# Designing a minibinder against shikimate kinase

The target was shikimate kinase from Bacillaceae.

Target sequence: MQNVYLTGFMGVGKTTIGQAVAQKLGVSVMDTDFMIENNSNMLIKDIFEKYGENYFRELESKILTVLPSEDIIVTTGGGIVTRQENIEWMKKNGCVIFLYADPDVIWNRLENDTTRPLIQQRKKEEILELFGNRLPFYKQAHITLDTTALSLDEAVEAVHRAIKTWNNRQH

Starting binder sequence: NLKRILRKLKIELFNLQFQIEIPKIKLKYDDDLNPNSPFAKYLRAEIKKYKKEADKVIKKIRAVEKKM

Predicted complex (target, then binder):
């Protein structure tokens, strides 16, 4: 199986969907943010504070090149697509699936998270702006799946079907 | 089972390979780094250490693949 790269904005459920689909396919799931944190022994927040964003983006690009070359689902950080070279790498080396959700739905998920009070104050317009700025990069994916009205199980099945269709065409 | 062992070894190799890249990026990030500084020598020693460990895992992978 060619690798599958799941892209999408924060709050869309990439990790949960990716884990469920990987179980159905009998493959591993690897999350780029988790792998960077684990191998750096630092939270991404602390990497940004100590080394800056450019250093983090270098780690992001490098992890794509050293991941196993087949039989995994890669769940990616929401900003990985902002470097064109990362989009090109993922598209050359596997199937890129963008998990879309309506930004108002994403905001409602983030707003209802009582552990993030700063988001509730004045972050809606910032979240919508960030989403809008990233959307053109996300849309360079091979496949866009709108999950706005899908349950978790429906989103998992849609991704699973998309992967099966992709594998049949790429033989 | 050999398939599970192979998967575990490939994940171990990935982690070692990424551990090689971190000090390379640190060396590249500091354009003014003195190549003979103690910090630069430490980073190069880390790269050598993880390369040796990665070579051992590669040999284990090859041995498992021959049994399959």

All structures and binding effects described here were predicted by computer, not measured in a laboratory.

## The binder's second helix

K52A left the ranking essentially unchanged. Neither lysine nor alanine at this position in the binder's second helix made a lasting contact with the target. The starting design remained the template, the best design so far, on which the next variant was built.

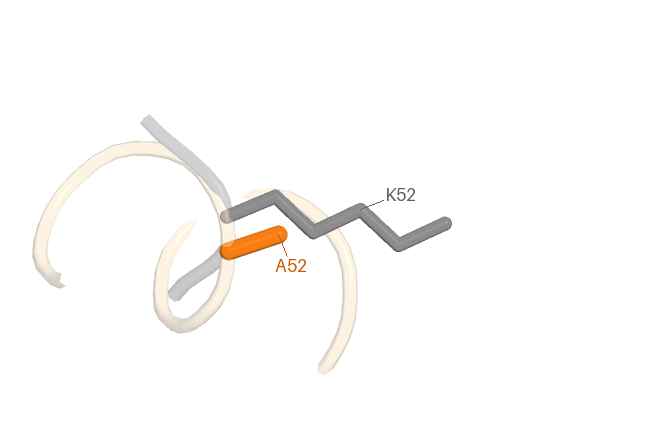
K52A is shown with the old side chain in gray and the new in orange; target residues, blue in close-ups, are too distant to appear here. Dashes in these pictures mark polar contacts in a single prediction; the text goes by what most predictions agree on, which may be fewer bonds.

## The first helix, opposite target N39 and K62

N15H ranked higher and became the template. Histidine, in the binder's first helix, kept the hydrogen bond that asparagine had made to target N39, and a salt bridge appeared between binder K10 and target E70. The ring may have settled the helix in a position that favored this charge pair.

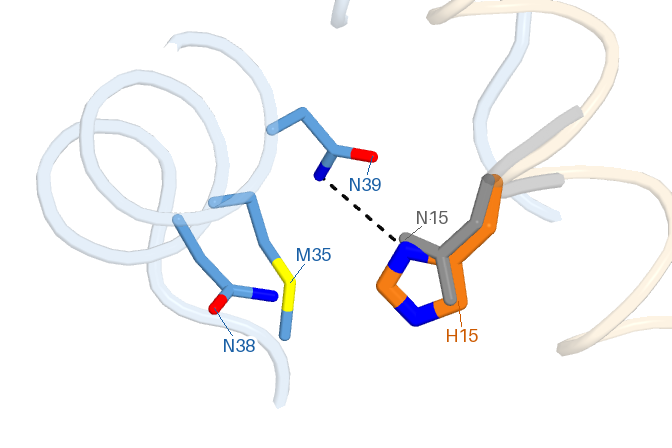
Binder mutation N15H is shown beside target M35, N38 and N39.

R7K+I11F+D55A ranked far lower and was discarded. Binder R7 had grazed target G26 and S28, I11 had brushed target S28 and M30, and D55, in the second helix, had no stable partner on the target. The variant could not be placed reliably. A bulky phenylalanine might have crowded the edge of the site, but the three effects could not be separated.

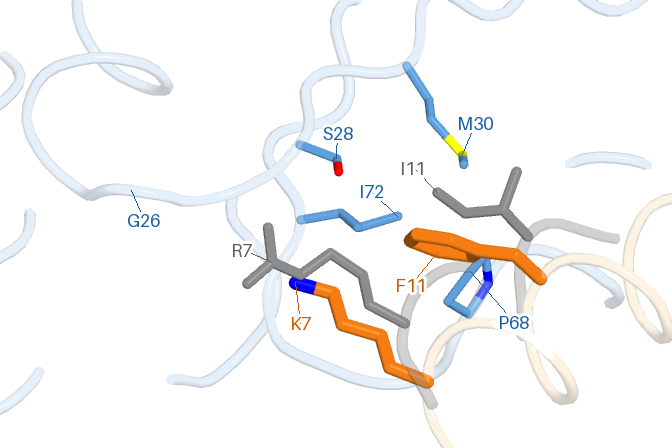
Binder mutations I11F and R7K appear with target G26, S28, M30, P68 and I72.

E21Q was expected to reduce affinity sharply and was not kept. Binder E21 had made only light contact with target K62 and V66, yet glutamine left no dependable binding geometry. Because glutamine preserves size while removing charge, attraction to the positive K62 may have mattered more than the light contact suggested.

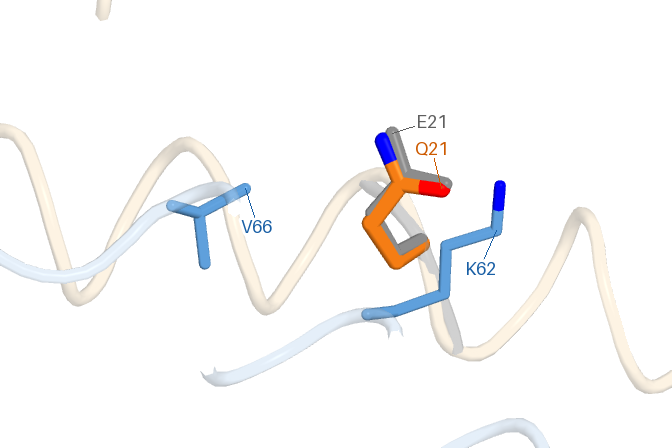
Binder mutation E21Q is drawn with target K62 and V66.

H15S ranked lower, so histidine stayed. Serine still formed a hydrogen bond to target N39, and the contacts therefore did not explain the drop. Its small side chain perhaps covered less of the neighboring surface.

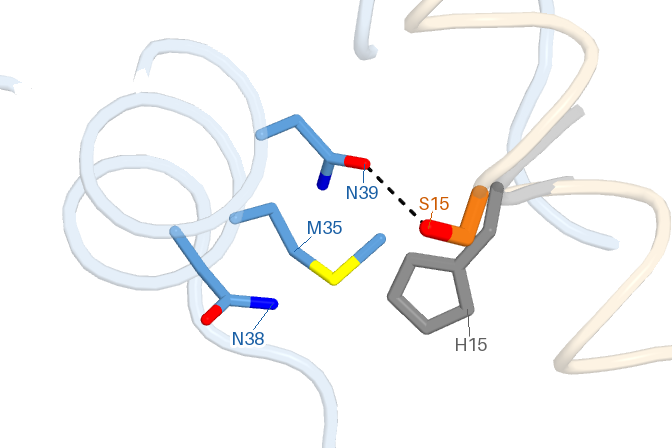
Target M35, N38 and N39 are shown around binder mutation H15S.

## The first helix, opposite target Y55 and V66

With K26I+Y29R, the design fell far below the template. Binder K26 had rested against target Y55, and Y29 against target N54, Y55 and E58. Although arginine could in principle pair with E58, no convincing complex emerged. Disturbed packing around Y55 was a plausible cause, arising from either mutation or both.

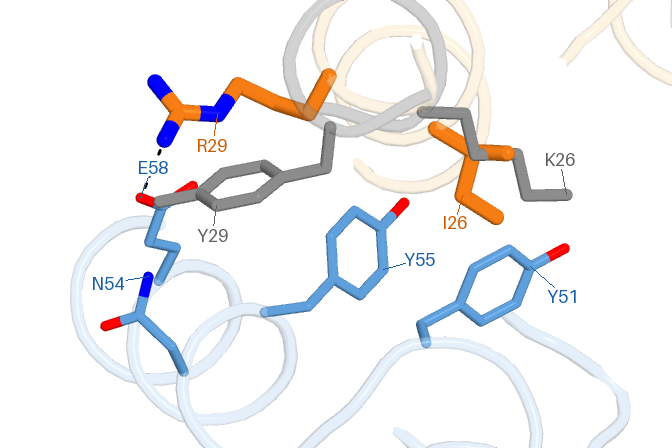
Binder mutations Y29R and K26I appear with target Y51, N54, Y55 and E58.

Q17R was expected to enhance affinity and was carried forward. Like glutamine, arginine lay against target V66, and its longer aliphatic stem may have suited that nonpolar neighbor. However, binder K28 lost a salt bridge to target E58, and binder Y29 lost contact with target N54, so the contacts gave no clear account of the gain.

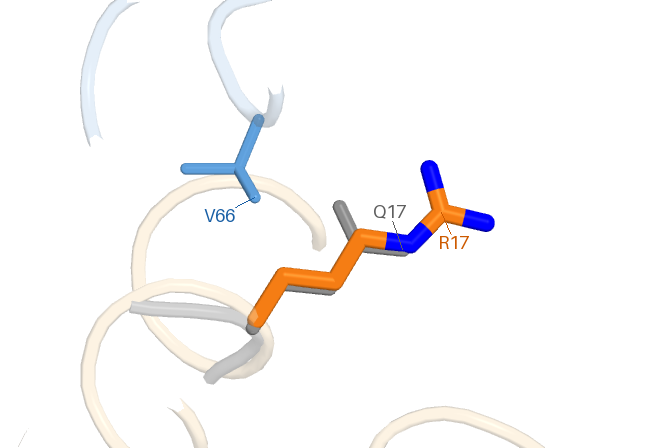
Binder mutation Q17R is shown next to target V66.

## The center of the interface and the end of the first helix

H15Y ranked far below the template, which now carried N15H+Q17R. Histidine had hydrogen-bonded to target N39, whereas the tyrosine variant had no well-defined placement. Asparagine, histidine and serine had all made that bond, suggesting that tyrosine was too large for the position.

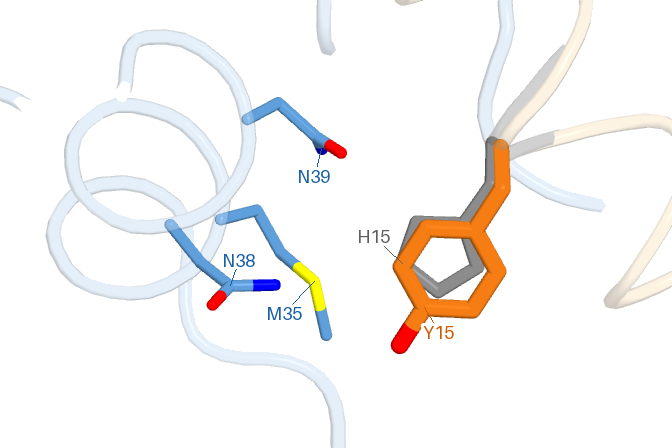
Binder mutation H15Y is drawn beside target M35, N38 and N39.

K26P+D32S also ranked far lower. Binder K26 had leaned on target Y51 and Y55, while D32 lay in a loop without persistent target contact. Proline lacks the backbone NH needed for a helical hydrogen bond, making K26P the likelier, though unproven, reason that the binding mode became uncertain.

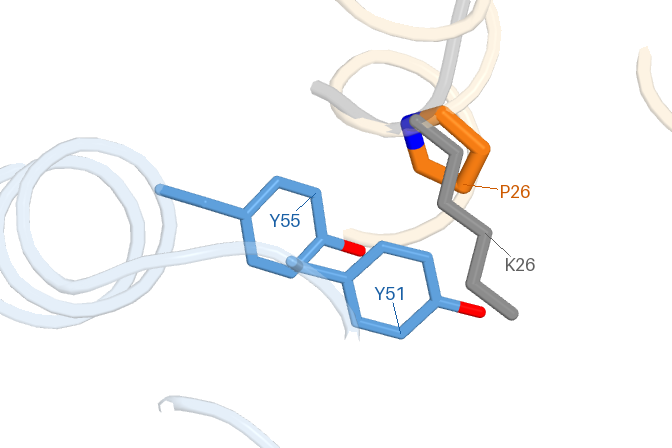
Binder mutation K26P appears with target Y51 and Y55.

I11S+F18S was expected to reduce affinity greatly. Binder I11 had only skimmed target S28, but F18 had nestled among target I36, N39, L59, I63 and V66. A small polar serine could hardly fill this mostly hydrophobic patch. That probably explained the lack of a credible complex, although F18S was not tested alone.

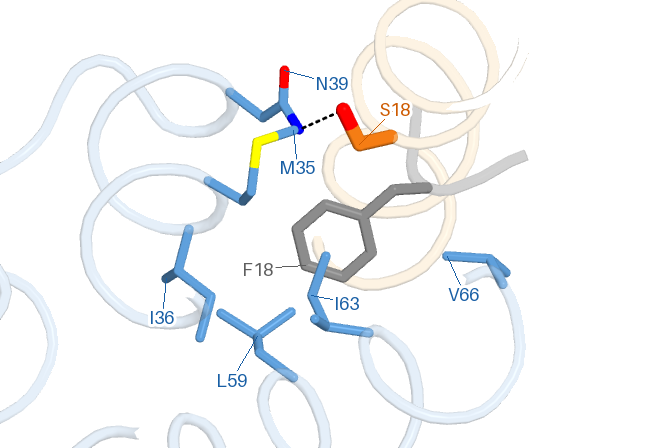
Binder mutation F18S is shown among target M35, I36, N39, L59, I63 and V66.

I25A ranked lower, leaving the template unchanged. Isoleucine had reached target Y55, E58, L59 and K62, whereas alanine reached only Y55. Binder Y29 regained contact with target N54 but lost a hydrogen bond to target E58. In this sequence context, the reduced packing was a likely cost.

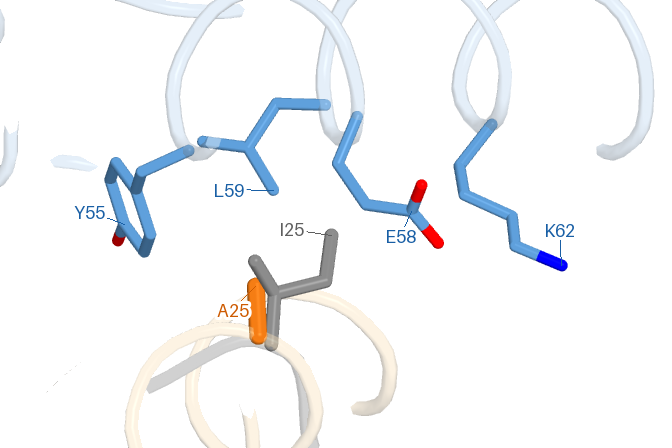
Target Y55, E58, L59 and K62 are drawn around binder mutation I25A.

A large fall in rank followed K26F+Y29N. In the template, binder K26 lay against target Y51 and Y55, and Y29 both touched and hydrogen-bonded to target E58. The variant could not be positioned with confidence. Adding a ring at position 26 while removing one at 29 apparently did not preserve the fit.

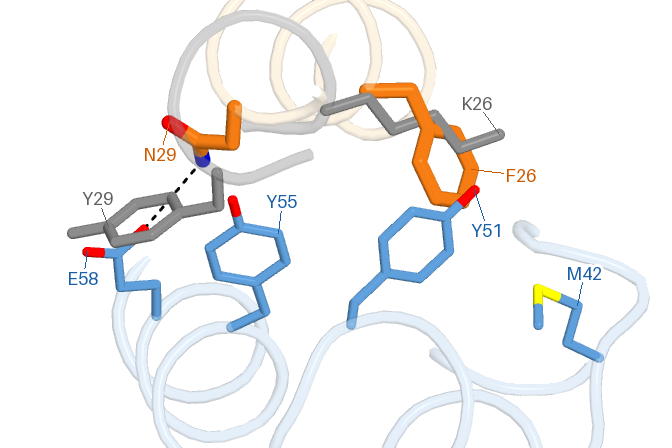
Binder mutations Y29N and K26F appear with target M42, Y51, Y55 and E58.

H15N, a return to the starting residue, ranked lower and was dropped. Both side chains hydrogen-bonded to target N39, so that bond alone did not distinguish them. The preference for histidine had now held with either glutamine or arginine at binder position 17.

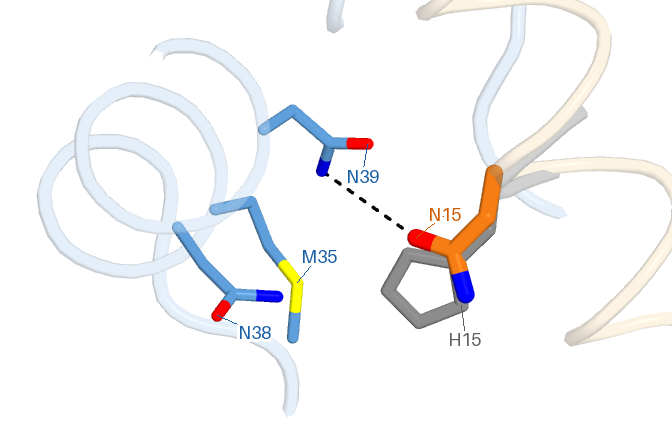
Binder mutation H15N is shown with target M35, N38 and N39.

R7K+E21R+I25V was expected to reduce affinity severely. Binder R7 had hydrogen-bonded to the backbone of target G26, E21 had lain against target K62, and I25 had spanned target Y55, E58, L59 and K62. No trustworthy arrangement remained. Repulsion between the new arginine and K62 would fit the E21Q result, but the other mutations could also have contributed.

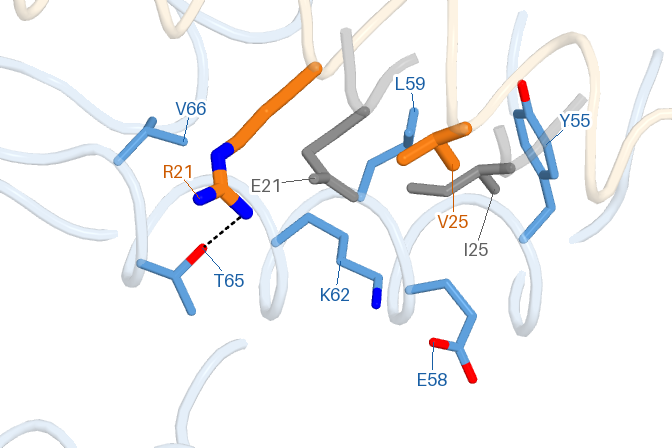
Binder mutations I25V and E21R appear with target Y55, E58, L59, K62, T65 and V66.

## The loop between the binder's helices

D32S+N36K ranked higher and gave a new template. Neither loop position held a steady contact with the target before or after, so direct interactions offered no explanation. The pair made the binder more positive and may have altered long-range electrostatics or loop shape. Tolerance of D32S here also pointed toward proline as the problem in K26P+D32S.

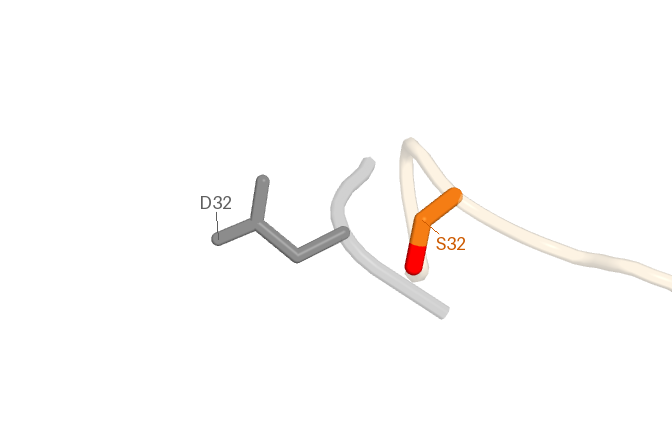
D32S is shown with the old binder laid onto the new pose and no target residue near enough to draw.

## The first helix around target L59

E21P ranked far lower. Glutamate had rested against target K62, and with proline the binder found no reliable seat. The mutation removed a negative charge and probably distorted the helix. Every variant that replaced binder E21, whether with glutamine, arginine or proline, had now fallen steeply.

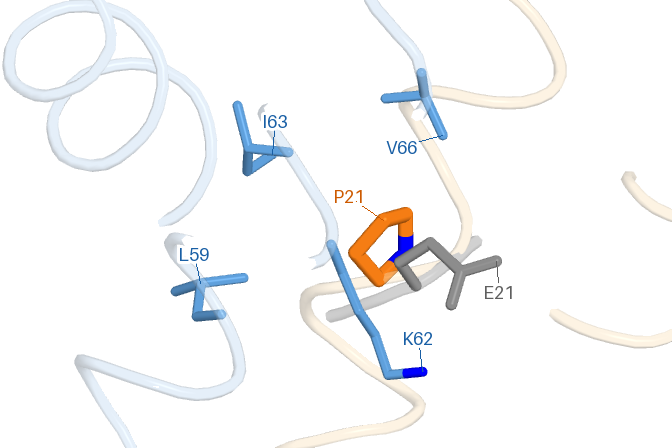
Binder mutation E21P is drawn with target L59, K62, I63 and V66.

For I11K+I22L, predicted affinity was much reduced, and the template stood. Binder I11 had lightly touched target S28, and I22 had sat against target N39. The variant's placement was unresolved. Either the added charge or leucine's different branching could have been responsible.

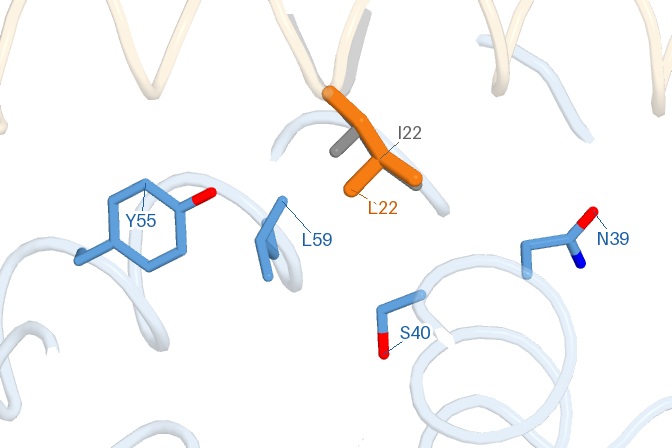
Binder mutation I22L appears beside target N39, S40, Y55 and L59.

P23N+I25A+L27M ranked higher and was adopted. Binder positions 23 and 27 made no sustained target contact, and A25 again touched only target Y55. Binder I22 gained contact with target L59, while binder Q19 lost a hydrogen bond to target N39 but kept the one to its backbone.

Removing a proline may have regularized the helix and let I22 cover L59 in place of I25, although no variant isolated that effect. Since I25A alone had ranked lower on an earlier template, its presence here did not show that alanine itself helped.

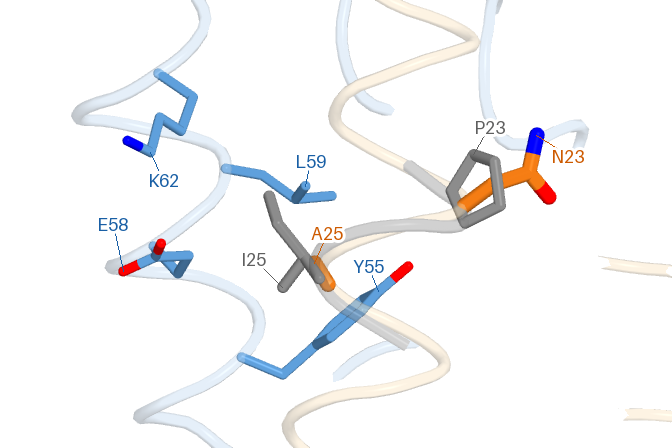
Binder mutations I25A and P23N are shown with target Y55, E58, L59 and K62.

## The interface as a whole

The best design carried N15H+Q17R+P23N+I25A+L27M+D32S+N36K. It ranked far higher than the starting design, and its interface was predicted with confidence.

Final binder sequence: NLKRILRKLKIELFHLRFQIEINKAKMKYDDSLNPKSPFAKYLRAEIKKYKKEADKVIKKIRAVEKKM

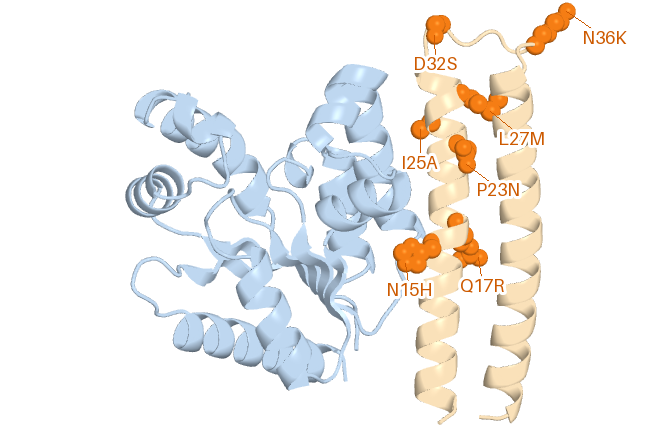
The final complex is shown with the target in pale blue, the binder in pale orange and the side chains that differ from the start as orange spheres.

The predictions favored a single binding helix with a hydrophobic center. Large aromatic side chains made the broadest contacts: binder F14, never varied, covered target M30, M35, I63, V66, L67 and P68, while F18 covered target I36, N39, L59, I63 and V66. Binder I22 added aliphatic packing against target N39 and L59.

Around this center, the favored binder residues were histidine at 15 for target N39, arginine at 17 against target V66, and negatively charged glutamate at 21 near target K62. Binder Q19 hydrogen-bonded to the target backbone, and binder K10 and K28 formed salt bridges with target E70 and E58, respectively. At the end of the helix, the predictions favored keeping the binder's long K26 and aromatic Y29 around target Y55, although neither was mutated alone. Changes away from the contact face also counted, as the loop pair D32S+N36K showed.

The predictions argued against losing the charge at binder position 21, putting tyrosine, serine or asparagine at 15, and introducing proline into the binding helix. A small polar residue at 18 and replacements of I11 also fared poorly, though only combinations were tested. Alanine at 25 was unfavorable as a lone mutation and was accepted only alongside other changes.